The surface that this nanobody covers, on a STAS domain-containing protein from Gammaproteobacteria, is mostly helical. Phenylalanines, leucines and isoleucines lie among small residues such as alanine, glycine and serine, while an aspartate and a pair of arginines supply charge.

Target sequence: MSISVTEHKSQGIVEIAVLGSFDFSLFNDFRSAYEAYVGGEYENFIINIESVEYLDSAALGMLLSMKSALGDNAEIKIEGANGFIRNILMISRFDKRFTIA

Starting nanobody: QVQLVESGGGMVQPGGSLRLSCAASGFTSNLDMNSWVRRAPGKGPEWVSDIIALFGYIWYADSVKGRFTISRDNAKNTLYLQMNSLKPEDTALYYCARIDFTRHTVTLHWGQGTQVTVSS

The predicted pose of the binder on its target:
Amino acid sequence: MSISVTEHKSQGIVEIAVLGSFDFSLFNDFRSAYEAYVGGEYENFIINIESVEYLDSAALGMLLSMKSALGDNAEIKIEGANGFIRNILMISRFDKRFTIA
Amino acid sequence: QVQLVESGGGMVQPGGSLRLSCAASGFTSNLDMNSWVRRAPGKGPEWVSDIIALFGYIWYADSVKGRFTISRDNAKNTLYLQMNSLKPEDTALYYCARIDFTRHTVTLHWGQGTQVTVSS
């Protein structure tokens, strides 16, 4: 399973973990993972990419679609980026749109 | 080799319009992120707009929202910036930028820029 969802109910956090290549092949699975929480009560989201080896502009688009769907009240933190992935996030200025841990 | 070439700059009066183009060649992927970035005299770079065309994602800086429109023609591999209601503060050298993804590297490419001057 390339995507898993964990609810941390006591903390009010939804964690979405991505494994392998974060690219267009995951579009439907990633959308399904966050779509259940659109309009819901959770306002804090973690995207755990510690097991992601590759990320491209399709993944960037999917992250931005998530942020748009959840709305301005949702805080989205990206965790676990390796050095290569972190460089992608920084040069695309994702630190202006997401919290990068 | 990869190349980004901007065109369409010029001198225009306040309230006028210009359309900038950025022709891209030598890139092997359509899954990229494109930007327009400007540098006004004596200032650092200011990101004006971003697009990820595959997803229809578009972003604008507050200073240009409602006046500028970014678009991309995938068939022509060309990025555009339609600039309406131009103001003197929009005077700058405008660059297109493109993030190019490979398996082992990521590279931010820049064009040479095209000058936009808004003055009476």
């Amino acid at each position: 399973m390339s995507i898993s969802v964990t609810e941390h109910k006591s903390q009010g956090i939804v964690e979405i973990a991505v494994l392998g290549s974060f690219d267009f092949s995951l579009f439907n699975d990633f959308r399904s993972a966050y779509e259940a929480y659109v309009g819901g009560e959770y306002e804090n989201f973690i995207i755990n990419i510690e097991s992601v080896e590759y990320l491209d502009s399709a993944a960037l688009g999917m992250l931005l679609s998530m942020k748009s769907a959840l709305g301005d009240n949702a805080e989205i933190k990206i965790e676990g980026a390796n050095g290569f992935i972190r460089n992608i996030l920084m040069i695309s200025r994702f630190d202006k749109r997401f919290t990068i841990a | 080799q990869v190349q980004l070439v901007e065109s369409g700059g010029g001198m225009v009066q306040p309230g006028g319009s210009l359309r900038l183009s950025c022709a891209a060649s030598g890139f092997t992927s359509n899954l990229d992120m494109n930007s327009w970035v400007r540098r006004a005299p004596g200032k650092g770079p200011e990101w004006v707009s971003d697009i990820i065309a595959l997803f229809g994602y578009i972003w604008y800086a507050d200073s240009v929202k409602g006046r500028f429109t970014i678009s991309r023609d995938n068939a022509k591999n060309t990025l555009y910036l339609q600039m309406n209601s131009l103001k003197p503060e929009d005077t700058a050298l405008y660059y297109c930028a493109r993030i190019d993804f490979t398996r082992h590297t990521v590279t931010l490419h820049w064009g040479q820029g095209t000058q936009v001057t808004v003055s009476s």

Numbering runs sequentially along each chain and follows no antibody scheme. The binder's CDR1 meets target S57, CDR2 spreads from target F24 across to R93 and R97, and CDR3 lies around target I88 and I91. However plausible, the structures and binding effects described here are computed predictions, not measurements. Each mutant is compared with the baseline, the best design up to that point.

I99L alters a CDR3 isoleucine that rests against target I91 and S92. The I99L form is predicted to perform on a par with the baseline, which stays as it is. Leucine keeps S92 but leaves I91, and binder D32 loses its backbone hydrogen bond to target S57. An aliphatic side chain of the same size appears adequate here.

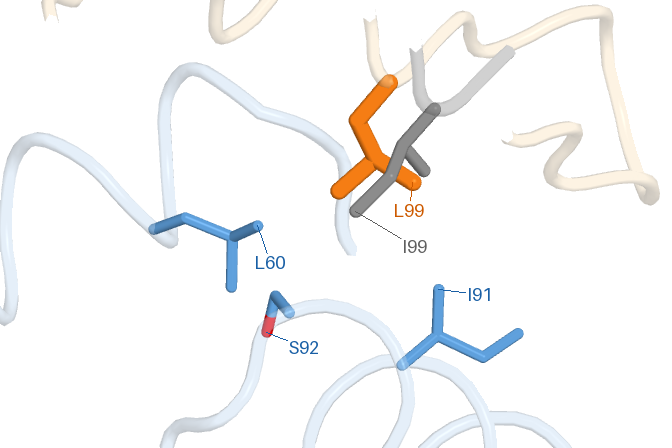
I99L beside target I91 and S92, with the old side chain gray, the new one orange and target residues blue. Only one of the repeated predictions is pictured each time, with dashes for its possible hydrogen bonds; the text goes by what most predictions agree on, which may be fewer bonds.

D50N removes the charge from a CDR2 aspartate that forms salt bridges with target R93 and R97. The mutation compromises predicted affinity and is dropped. The mutant cannot be placed reliably on the target, but since asparagine nearly matches aspartate in shape, the missing charge is the likely cause.

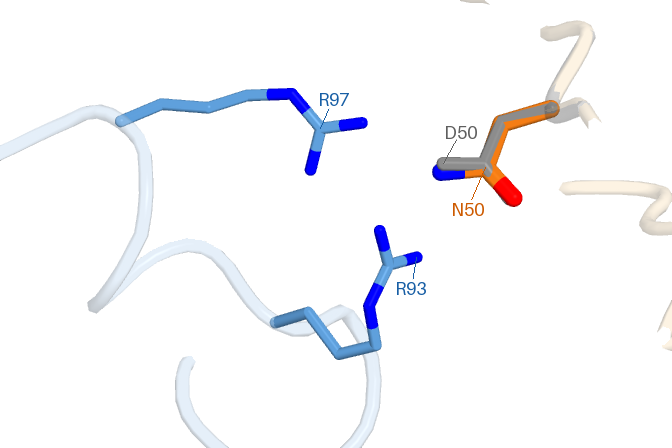
D50N, laid onto the baseline's pose, with target R93 and R97.

D32T changes a CDR1 residue that makes a backbone hydrogen bond to target S57. Introduced into the baseline, it produces a loss in computed binding and is set aside. Its binding geometry is uncertain. A backbone bond needs no particular side chain, so the effect may be indirect, perhaps through loop shape.

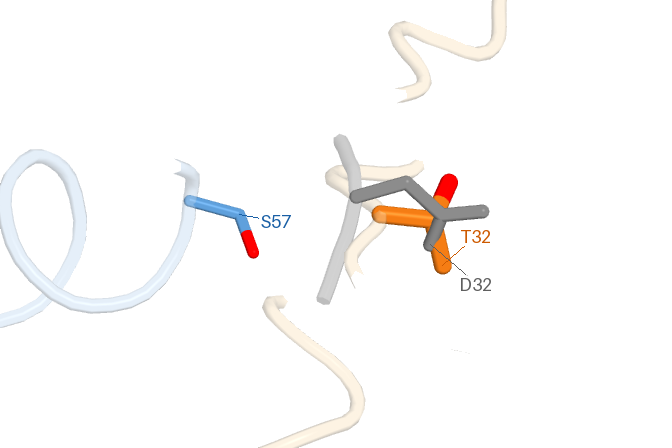
D32T with target S57.

F55V shrinks a CDR2 phenylalanine lying against target F24, F27, A58, G61 and M62. Once it is in the sequence, expected affinity is higher, and this mutant becomes the baseline. Valine retains all those partners except M62, and binder F101 now reaches target L60. A compact side chain may let the binder settle more comfortably over the small target residues A58 and G61.

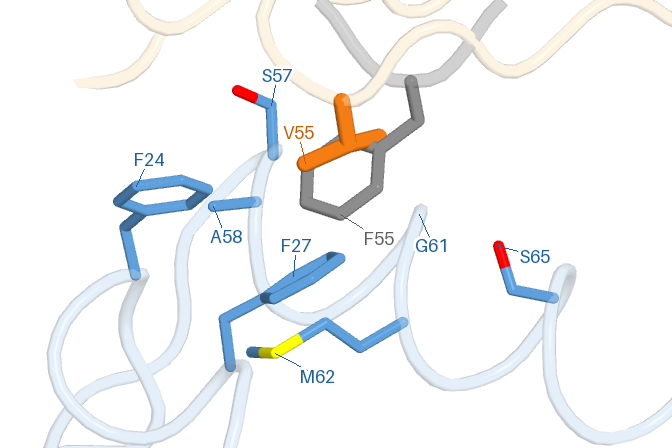
F55V among target F24, F27, A58, G61 and M62.

I99W puts a large ring in place of the binder isoleucine touching target I91 and S92. Following this mutation, the modelled complex is less stable, so isoleucine stays. Tryptophan touches the same residues, and binder L31 gains a backbone hydrogen bond to target S57. The contacts do not explain the loss, though the bulk may be hard to accommodate.

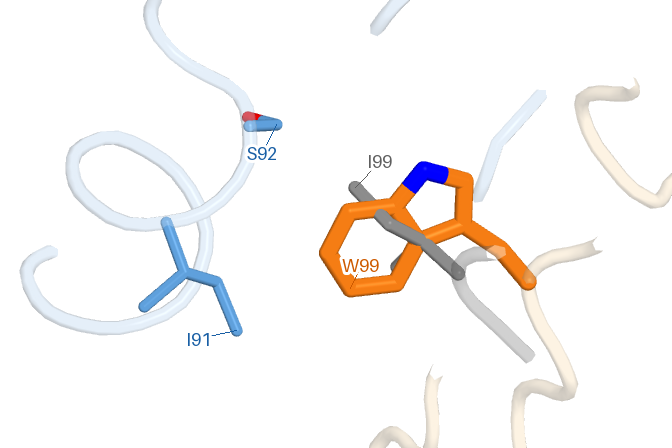
I99W with target I91 and S92.

I52F enlarges a CDR2 side chain seated on target S57 and L60. The prediction for binding is a loss, and the baseline stands. The ring adds target G61 and L64, but binder V55 parts from target A58, binder I99 from target I91, and the backbone of binder D32 from target S57. It probably wins local contact by propping the rest of the interface apart.

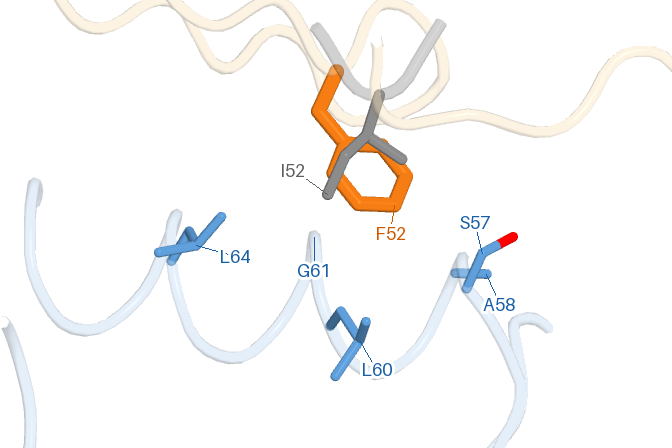
I52F with target S57, L60, G61 and L64.

Y57D replaces a CDR2 tyrosine that leans on target L64 and hydrogen-bonds to target R97. This form is predicted to perform far worse than the baseline and is discarded. No dependable structure of the complex emerges. Aspartate could in principle pair with arginine, but it is probably too short and polar to do the tyrosine's work.

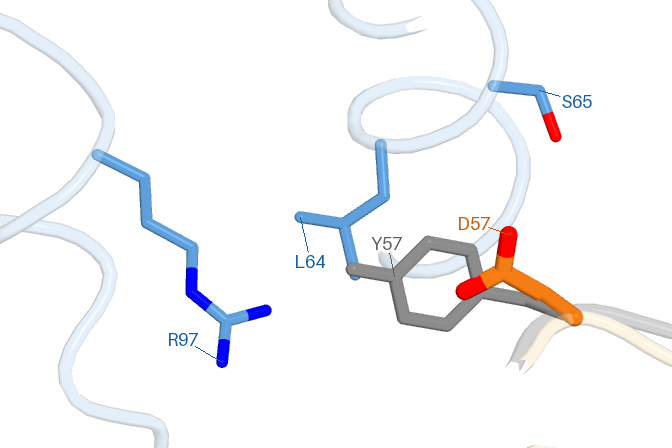
Y57D, superimposed on the baseline's pose, with target L64 and R97.

L54V shortens a CDR2 leucine in contact with target F24. The mutation leaves predicted affinity about the same and is not adopted. Valine touches target A58 instead, while binder V106 loses target F84. The position seems to accept either aliphatic residue.

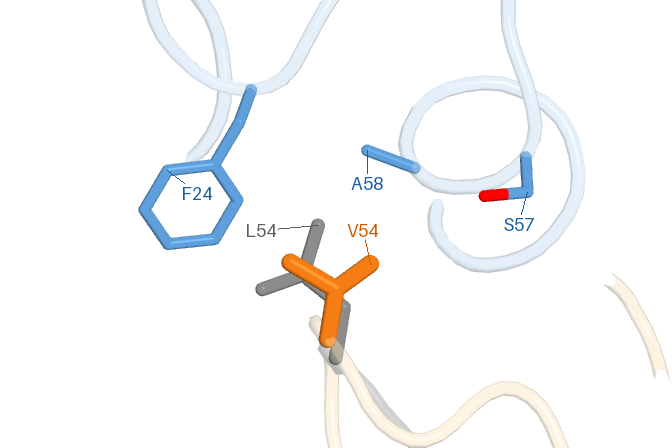
L54V with target F24 and A58.

Y57G strips away the binder side chain that spans target L64 and R97. In the baseline, it produces a large loss in computed binding and is rejected. The mutant has no trustworthy placement. Taken with Y57D, this suggests that the tyrosine's ring, its hydroxyl or both are important.

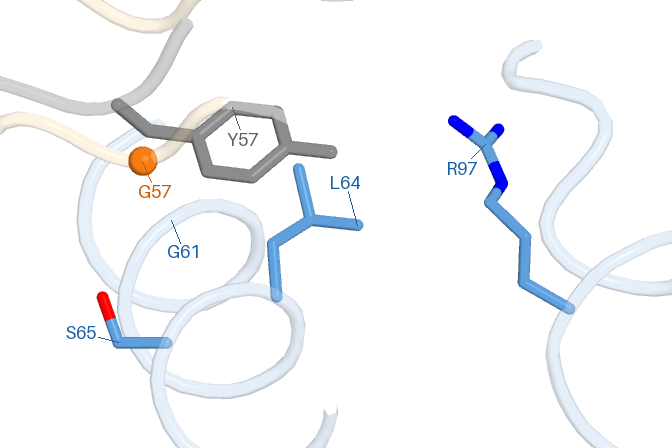
Y57G with target L64 and R97.

V55Y returns an aromatic ring to the site where binder valine meets target F24, F27, A58 and G61. With tyrosine in the sequence, expected affinity is lower, and valine remains. Tyrosine keeps these contacts apart from F27. Both rings tried here trail valine, consistent with a patch that has little room to spare.

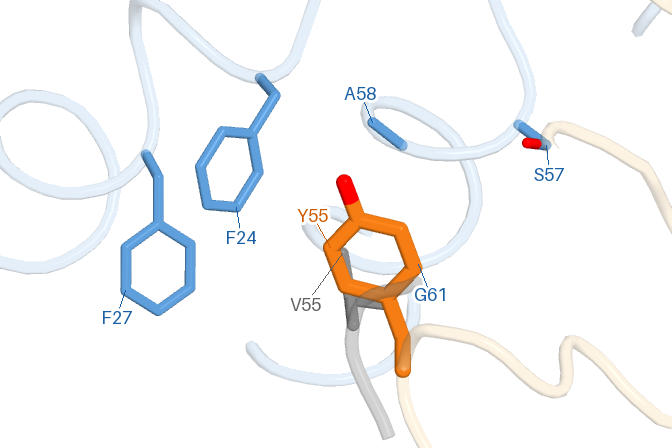
V55Y among target F24, F27, A58 and G61.

L31D makes an acid of a CDR1 leucine resting on target D56. Following the mutation, the modelled complex is more stable, and L31D joins F55V in the baseline. The aspartate hydrogen-bonds to both the backbone and the side chain of target S57. These bonds presumably outweigh repulsion from the like charge of nearby target D56.

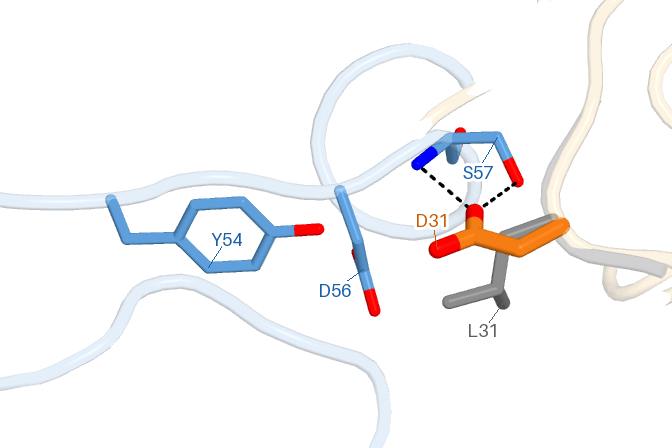
L31D with target D56 and S57.

D50Y exchanges the binder aspartate paired with target R93 and R97 for a neutral aromatic residue. The computed result is a large loss of binding, and aspartate is retained. Tyrosine lies against target L64 with no salt bridges. Binder M33 gains target S92, but binder D32 loses its bond to target S57 and binder V55 leaves target G61. As with D50N, lost charge is the likely cause, perhaps compounded here by bulk.

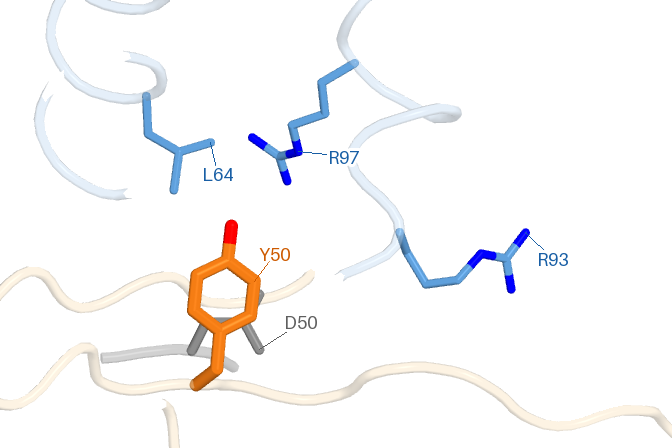
D50Y with target L64, R93 and R97.

T102L alters a CDR3 threonine that only grazes target Y54 and F84. The T102L form is predicted to bind about as well as the baseline and is not carried forward. Leucine finds no lasting contact, which suggests that this side chain contributes little.

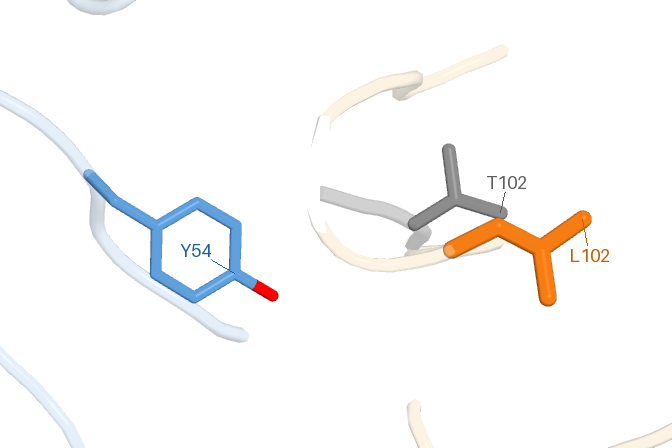
T102L with target Y54.

L54V is now made in the baseline carrying L31D, where the binder leucine touches target A58. The mutation again spares predicted affinity, and leucine stays. Valine holds the same contact, so the extra carbon appears dispensable.

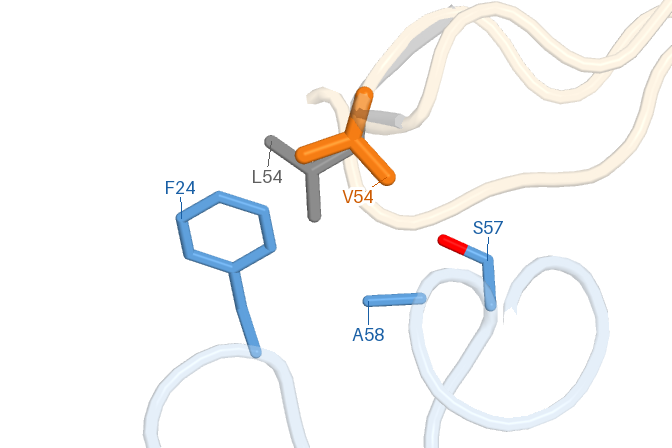
L54V with target F24, S57 and A58.

F101K places a positive charge where a CDR3 phenylalanine covers target D56, S57, L60 and I88. Introduced into the baseline, it weakens modelled binding and is dropped. Lysine touches D56 and I88 without forming a salt bridge. Binder V106 gains target N87, while binder D31 and D32 lose their hydrogen bonds to target S57. An unpaired charge is probably costly on this partly nonpolar patch.

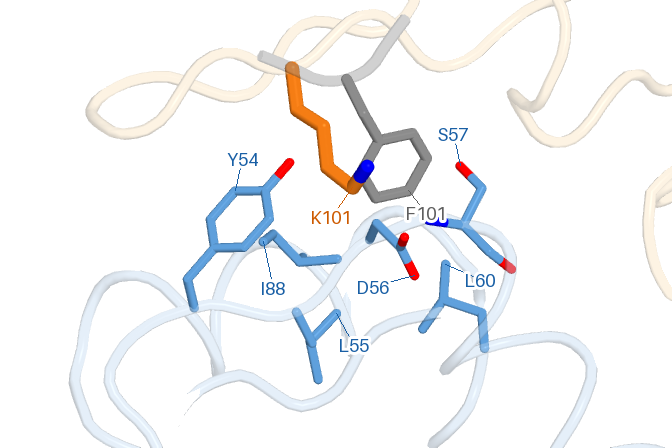
F101K with target D56, S57, L60 and I88.

W59L reduces a CDR2 tryptophan that lies against target R97. Once leucine is in place, expected affinity is far lower, so tryptophan is kept. How the mutant would sit is unclear. A broad indole face suits arginine through cation–π attraction, which leucine cannot offer, and this may account for the loss.

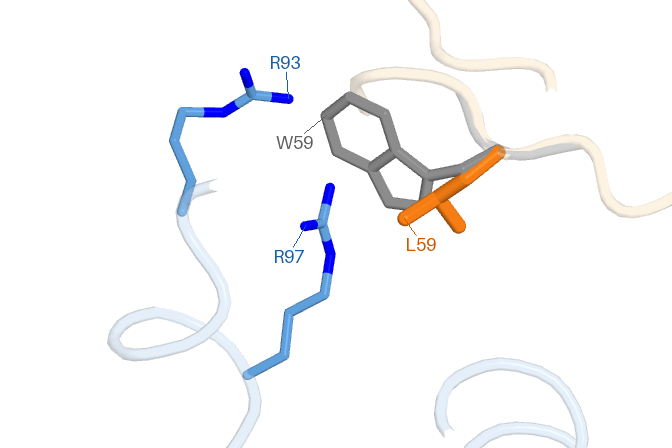
W59L with target R93 and R97.

F101I substitutes a branched aliphatic side chain for the binder ring on target D56, S57, L60 and I88. Following F101I, the complex is predicted to be far more stable, and the mutant becomes the baseline. Isoleucine contacts target Y54, D56 and I88. Binder M33 gains a backbone hydrogen bond to target S57 as binder D31 and D32 lose their bonds to it, and binder V106 gains target N87. Lysine causes the same changes at binder D31, D32 and V106, so the advantage more likely lies in a compact nonpolar fit reaching Y54, or in the new M33 bond.

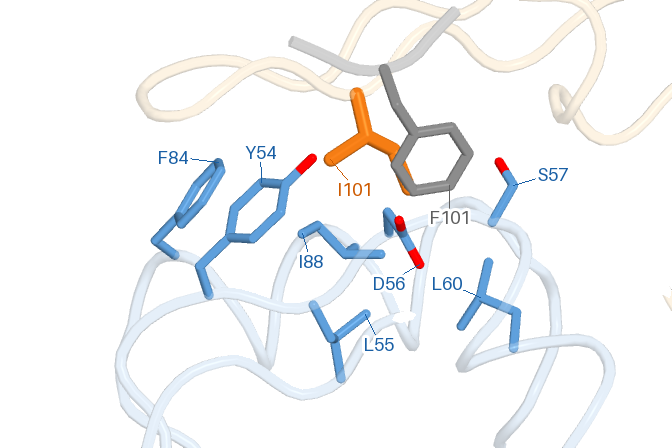
F101I with target Y54, D56, S57 and I88.

The best design overall is F55V+L31D+F101I, predicted to bind far better than the start, with a confidently modelled interface.

Its sequence: QVQLVESGGGMVQPGGSLRLSCAASGFTSNDDMNSWVRRAPGKGPEWVSDIIALVGYIWYADSVKGRFTISRDNAKNTLYLQMNSLKPEDTALYYCARIDITRHTVTLHWGQGTQVTVSS

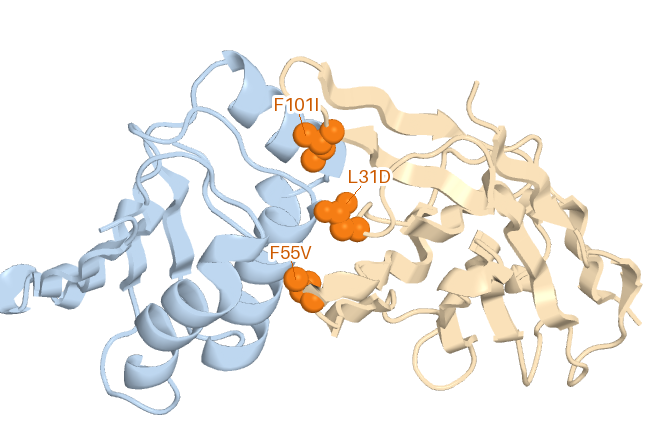
The whole final complex, with the target pale blue, the binder pale orange and the side chains of F55V+L31D+F101I as orange spheres.

Around the target's arginines, the predictions favor an acid at binder position 50, which pairs with target R93 in the final design, together with tyrosine at 57 against target L64 and R97 and tryptophan at 59 against R97. Every replacement tried at these positions lowers predicted binding, usually by a lot.

On the nonpolar patches, they favor compact aliphatic side chains: valine at binder position 55 and isoleucine at 52, 99 and 101, with leucine comparable at 99. Binder positions 54 and 102 tolerate the changes tried. In CDR1, aspartate is preferred to leucine at 31 and to threonine at 32, although both comparisons precede F101I, which shifts the hydrogen bonding with target S57 to binder M33. The changes to avoid in the binder are neutralizing position 50, removing the rings at 57 or 59, putting lysine at 101, and placing aromatic bulk at 52, 55, 99 or 101.